# A minibinder for a Thermoflavifilum histidine phosphatase

The target is a histidine phosphatase superfamily (Branch 1) protein from Thermoflavifilum.

Target sequence: MKGSSLSILCGVCLMMVACKRTPENSLTKIYLIPHAEAYPAFNGSLTWYGRLRAGDLRRWLQDSGVQRIYFNPFARCEHTADSLRAAKNIDTAYFRWDDSGTSLMQSIATHRDYGKHLLVIALPEEIPGILRALGVHQAPAQFPDTAFDQGFIIQIDHGSTSAVATRYGRPPLLPDTIRVPANYTE

Starting binder: SKEYLKLMKSLYSTIRIAIKENNDKETAKEKTKKVNAVFEKHYQIVLAKLYEKFDEEKLYEVYDKYV

This is the structural model for those sequences.
Amino acid sequence: MKGSSLSILCGVCLMMVACKRTPENSLTKIYLIPHAEAYPAFNGSLTWYGRLRAGDLRRWLQDSGVQRIYFNPFARCEHTADSLRAAKNIDTAYFRWDDSGTSLMQSIATHRDYGKHLLVIALPEEIPGILRALGVHQAPAQFPDTAFDQGFIIQIDHGSTSAVATRYGRPPLLPDTIRVPANYTE
Amino acid sequence: SKEYLKLMKSLYSTIRIAIKENNDKETAKEKTKKVNAVFEKHYQIVLAKLYEKFDEEKLYEVYDKYV
């Protein structure tokens, strides 16, 4: 193989690798959360309580430097970002539902978003696959579909991934708060 | 029926992205309403646990129309 042929092959590989990396900033930070509380329809939007949680998300992340919000095109995922987007005018991108996280990874690469701060809003069942795709070795086998206040902060630095569990906002909706009955007789 | 729900979510999200990429905002809203109606109907059938020997073909017809 001549040096020019090797240089062309190395150039192509380097170009492909360079397209995957942001040389000036190798730290990627990803906030990964489930959607907020939503109606149970196939494409149901947020409940009233879910709208309050969208506001909690804004308060949590409005000053965190999020540069793009990723969601699948389910209304409950997209609308969870409504309050933050109104406050900060952050760019968005879609990813497709899959159980492997592949579509998210492809979308991040397409937008050249490695080395940035990102918010990812997913269905609860997508979260384990996304964690594995991001390189989290001990990803949980499942993520509860009632853990609306929980998520992960993921950092990818020089090819090494770390994740910490986090909570934000109000607790998940509980059954109606019942007034403790007074000692009274009927 | 769990595998069918996965297929529904996969196809739906792919179709929605194609609608957004290939249409202006108002046309995308109109096409999205039609796709939502189809998927909601099929979702209710799956939740009712009715056996349907159909209909990946119907979902793929919607896919072909918009993708």
């Amino acid at each position: 193989m001549k040096g020019s042929s090797l240089s062309i092959l190395c150039g192509v590989c380097l170009m492909m690798v360079a397209c995957k990396r942001t040389p000036e900033n190798s730290l990627t930070k990803i906030y990964l959360i489930p959607h907020a509380e939503a109606y149970p329809a196939f494409n149901g939007s947020l409940t009233w309580y879910g709208r309050l949680r969208a506001g909690d998300l804004r308060r949590w992340l409005q000053d965190s430097g999020v540069q793009r919000i990723y969601f699948n095109p389910f209304a409950r995922c997209e609308h969870t970002a409504d309050s933050l987007r109104a406050a900060k005018n952050i760019d968005t991108a879609y990813f497709r539902w899959d159980d492997s996280g592949t579509s998210l990874m492809q979308s991040i690469a397409t937008h050249r978003d490695y080395g940035k701060h990102l918010l990812v809003i997913a269905l609860p069942e997508e979260i384990p696959g996304i964690l594995r795709a991001l390189g989290v070795h001990q990803a949980p086998a499942q993520f509860p579909d009632t853990a609306f206040d929980q998520g992960f902060i993921i950092q990818i630095d020089h090819g090494s991934t770390s994740a910490v569990a986090t909570r934000y906002g109000r607790p998940p909706l509980l059954p109606d708060t019942i007034r403790v009955p007074a000692n009274y007789t009927e | 029926s769990k595998e069918y729900l996965k297929l529904m979510k996969s196809l739906y999200s792919t179709i929605r992205i194609a609608i957004k990429e290939n249409n202006d905002k108002e046309t995308a809203k109109e096409k999205t309403k039609k796709v939502n109606a189809v998927f909601e109907k099929h979702y209710q059938i799956v939740l009712a646990k009715l056996y349907e020997k159909f209909d990946e073909e119907k979902l793929y017809e919607v896919y072909d129309k918009y993708v």

All structures and binding changes here are computed predictions, not laboratory measurements.

## The first helix and its surroundings

Is Y12L/T14D/F39W likely to improve, impair or maintain binding? It likely impairs it severely. In the starting binder, Tyr12 lies against target Phe42, Asn43 and Phe74 and hydrogen-bonds to Asn43, while Thr14 touches target Arg96 and Phe39 meets target Phe42. The mutant cannot be placed reliably on the target. Leucine lacks tyrosine's ring and hydroxyl, a plausible cost, but the three mutations cannot be separated.

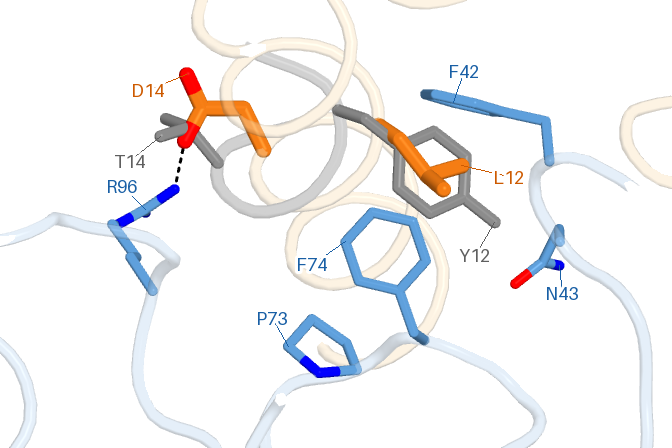
Y12L and T14D near target Phe42, Asn43, Phe74 and Arg96, with old side chains gray, new ones orange and target residues blue. Here and below, any dashes link polar atoms that lie close in one sampled model; the text counts only contacts that most of the models share.

With K9R/S13F/R16N in helix 1, would the binder hold on more firmly? No, less firmly, the prediction says. Arg9 keeps lysine's salt bridge to target Glu125 but loses target Trp97. Phe13 touches more of the target, yet gives up serine's hydrogen bond to the Trp97 backbone. Asn16 preserves arginine's bond to the target Pro73 backbone. Extra bulk may be a poor trade for a well-placed hydroxyl.

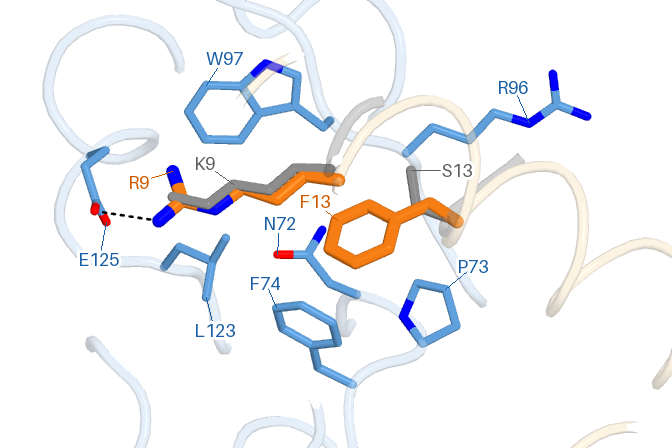
S13F and K9R beside target Pro73, Phe74, Trp97 and Glu125.

What happens to predicted affinity when K20M is introduced? It holds steady. Methionine rests on target Tyr94 as lysine did, suggesting that this contact needs a long carbon chain more than a charge. The starting binder remains the best design so far.

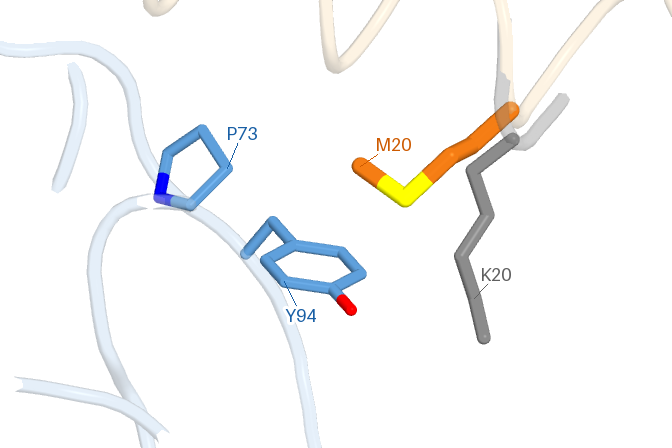
K20M beside target Pro73 and Tyr94.

## The binder's N-terminal end

Should Y4R strengthen binding, weaken it or leave it alone? It likely strengthens it, and this mutant becomes the best design so far. Neither side chain at this early helix 1 position touches the target consistently. Binder Ile17 gains target Pro73 and binder Glu40 stops packing against target Phe42, but both shifts also accompany K20M, so the contacts do not explain the gain.

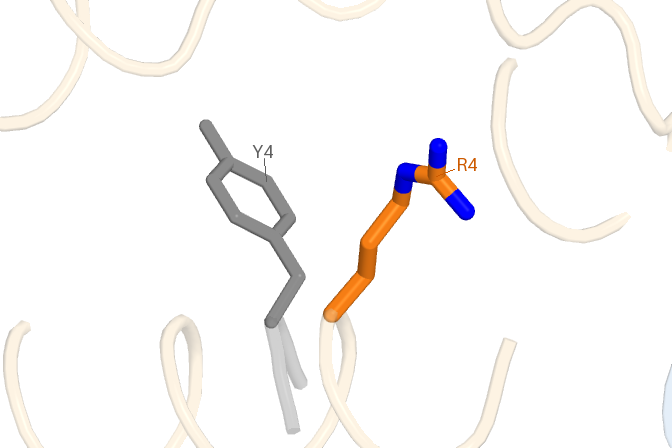
Y4R, with no target residue close enough to be drawn.

Would adding L5H tighten the binder's grip? No, the modelled grip is about as firm as before. Neither leucine nor histidine makes a lasting target contact at this helix 1 position, and Leu5 stays.

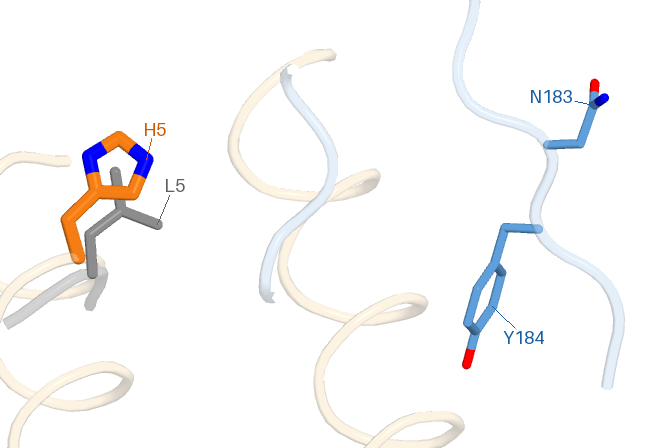
L5H with target Asn183 and Tyr184.

## Around target Phe42 and Pro73

How does predicted affinity respond to F39M in helix 2? It falls. Methionine still reaches target Phe42, but a flexible chain probably fits that ring less well than a flat, rigid phenylalanine does. Phe39 is kept.

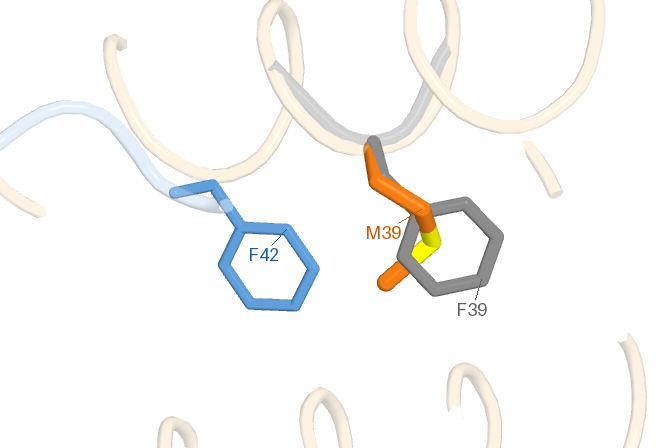
F39M beside target Phe42.

Is R16M/N23D/A37E likely to help binding, hurt it or make no difference? It likely helps, and all three mutations join Y4R in the best design so far. Met16 loses arginine's backbone hydrogen bond but stays against target Pro73, whose nonpolar ring suits it. Binder Lys20 now also touches Pro73 and forms a salt bridge with target Glu78. Positions 23, in a loop, and 37, in helix 2, make no consistent target contact before or after. Removing a positive charge near Lys20 may help it settle, though no single mutation can be credited.

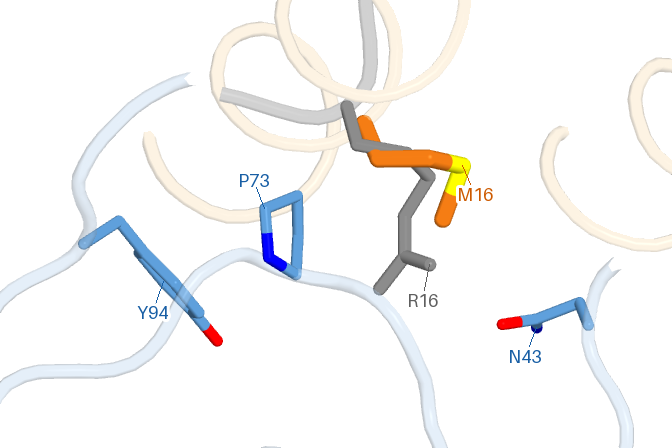
R16M with target Asn43, Pro73 and Tyr94.

Would a binder carrying M8W/K9H/E21Y in helix 1 hold the target more firmly? No, far less firmly in the prediction. Trp8 keeps methionine's contact with target Phe42. Tyr21 lies against target Tyr94 and hydrogen-bonds to its backbone, where glutamate only grazed it. His9 adds target Leu123 but loses the salt bridge to Glu125. Being shorter than lysine and mostly neutral, histidine is a reasonable suspect, though tryptophan's bulk could also matter.

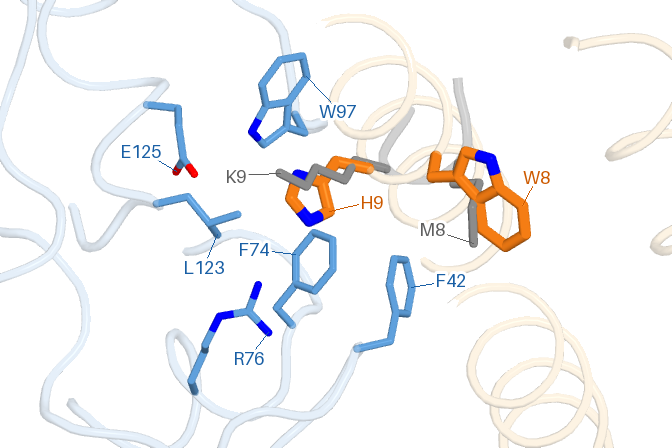
K9H and M8W among target Phe42, Phe74, Trp97, Leu123 and Glu125.

What does M8E do to predicted affinity? It drops sharply. Glutamate still touches target Phe42, as methionine does. The likely problem is chemical: a carboxylate pressed against a nonpolar ring gives up water with no charged partner to compensate.

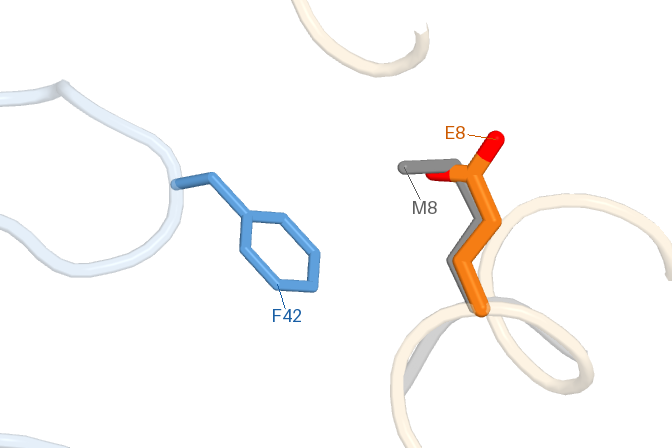
M8E beside target Phe42.

Would you expect Y43L in helix 2 to improve, impair or maintain binding? It likely impairs it greatly. Binder Tyr43 covers target Ala41 and Phe42, whereas leucine reaches only Phe42. The binder shifts position, and its Asn36 meets target Asn43. Tyrosine's reach and broad ring seem to help seat this helix.

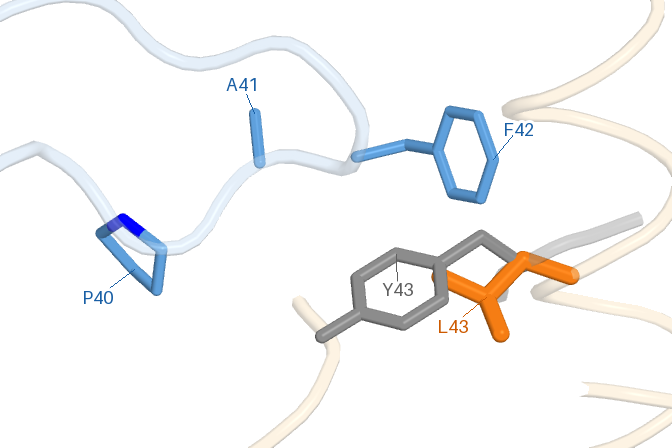
Y43L beside target Pro40, Ala41 and Phe42.

## Both helices along the target's surface

Would S10Y/S13N/F39D give a firmer hold? No, the predicted hold is much weaker. Tyr10 meets target Arg96, where serine only brushed target Trp97. Asn13 retains the hydrogen bond to the Trp97 backbone but no longer packs against that residue. Asp39 abandons target Phe42, and binder Glu40 and Tyr43 both lose target Ala41. Replacing a ring with a short acid plausibly loosens helix 2, although the other mutations may contribute.

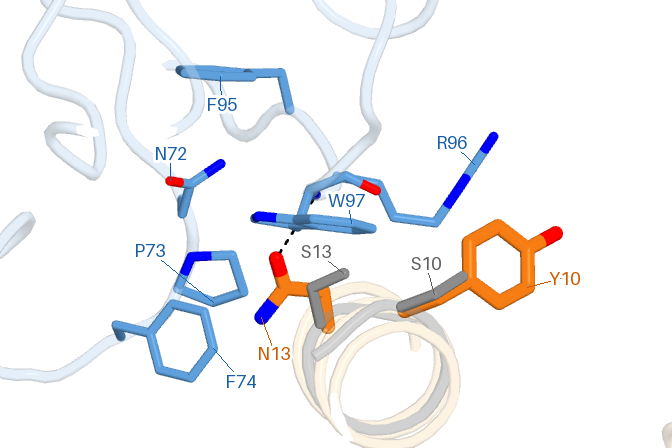
S13N and S10Y near target Pro73, Phe74, Arg96 and Trp97.

Where does predicted affinity go with E40S/Y43F/A48E, all in helix 2? It falls steeply. Binder Glu40 touches target Ala41 and hydrogen-bonds to the target Phe42 backbone, and the shorter serine does neither. Binder Phe43 keeps both of tyrosine's contacts, and position 48 has none either way. The binder shifts, and its Lys9 loses Phe42. Losing the glutamate is the most visible cause, but it is not tested alone.

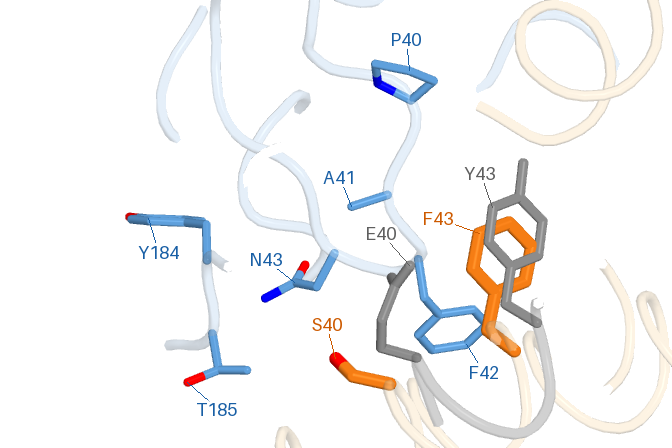
Y43F and E40S near target Pro40, Ala41, Phe42 and Asn43.

Is binding likely to be better, worse or unchanged with K20Y/F39L/A48V? It is likely far worse. Tyr20 stays on target Tyr94 but loses target Pro73 and the salt bridge to Glu78. Leu39 still touches target Phe42, without an aromatic ring, and Val48, like alanine, has no steady contact. A new hydrogen bond from binder Asn36 to target Asn43 apparently cannot offset the lost charge pair and ring.

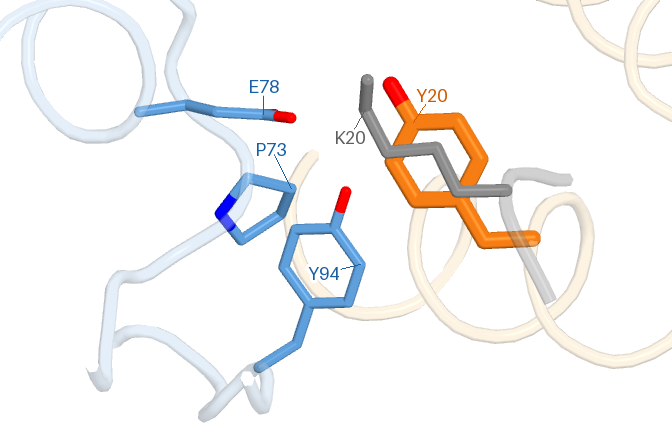
K20Y with target Pro73, Glu78 and Tyr94.

With M8L, would the binder cling more tightly? No, it is predicted to cling about as tightly as before. Leucine takes over methionine's contact with target Phe42. Together with M8E, this suggests that nonpolar character matters more here than exact shape. Met8 stays.

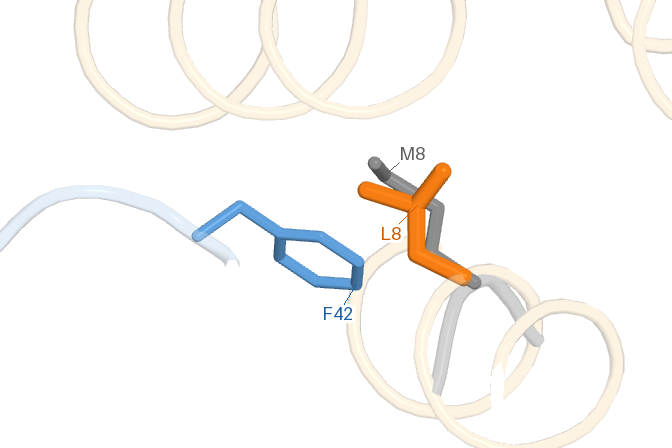
M8L beside target Phe42.

What becomes of predicted affinity when K6Y/Y12P/K20V enters helix 1? It falls sharply, and no dependable bound arrangement emerges. In the best design so far, Lys6 rests on target Trp97 and pairs with target Asp99, Lys20 pairs with target Glu78, and Tyr12 hydrogen-bonds to target Asn43. The replacements can form neither salt bridge, and proline both removes tyrosine's ring and tends to break helices. Any of these could contribute.

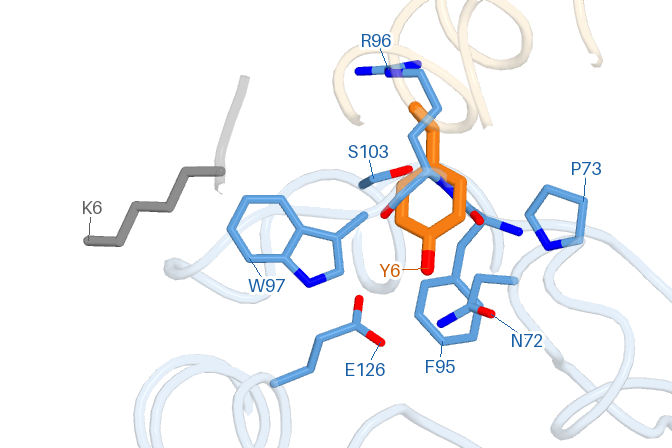
K6Y, with the mutant laid onto the earlier design's pose, near target Arg96 and Trp97.

## What this target wants from a binder

The best design overall carries Y4R/R16M/N23D/A37E and is predicted to bind better than the starting binder, with a confidently modelled interface.

Final binder: SKERLKLMKSLYSTIMIAIKENDDKETAKEKTKKVNEVFEKHYQIVLAKLYEKFDEEKLYEVYDKYV

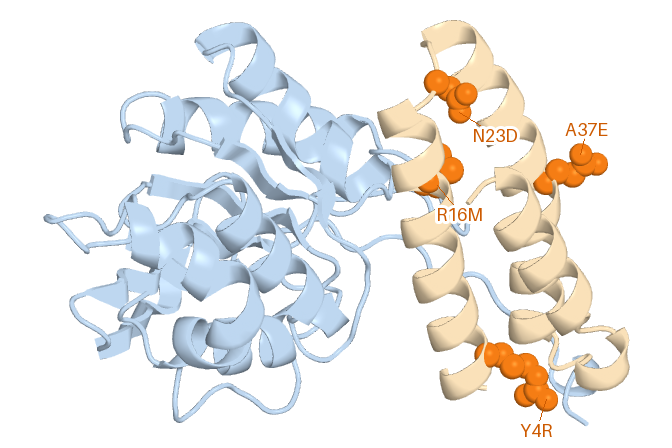
The whole final complex, with the target pale blue, the binder pale orange and side chains that differ from the start as orange spheres.

The predictions favor surrounding target Phe42 with nonpolar and aromatic side chains: methionine or leucine at binder position 8, phenylalanine at 39 and tyrosine at 43. Single mutations support these choices. Combined mutations suggest, less certainly, keeping binder Tyr12 and Glu40 for their hydrogen bonds to the same loop.

Along helix 1, the favored design places a small Ser13 against the target Trp97 backbone, Thr14 on target Arg96, Met16 on target Pro73, and Ile17 across Pro73 and the target's Tyr94 to Arg96 stretch. Binder lysines 6, 9 and 20 lay their carbon chains on target rings while pairing with target Asp99, Glu125 and Glu78, respectively. Arg4, Asp23 and Glu37 belong to the favored design without consistently touching the target.

The predictions argue against an acid at binder position 8 and against giving up the rings at 39 and 43. More tentatively, they discourage proline within helix 1 and trading salt bridges or backbone hydrogen bonds for aromatic bulk.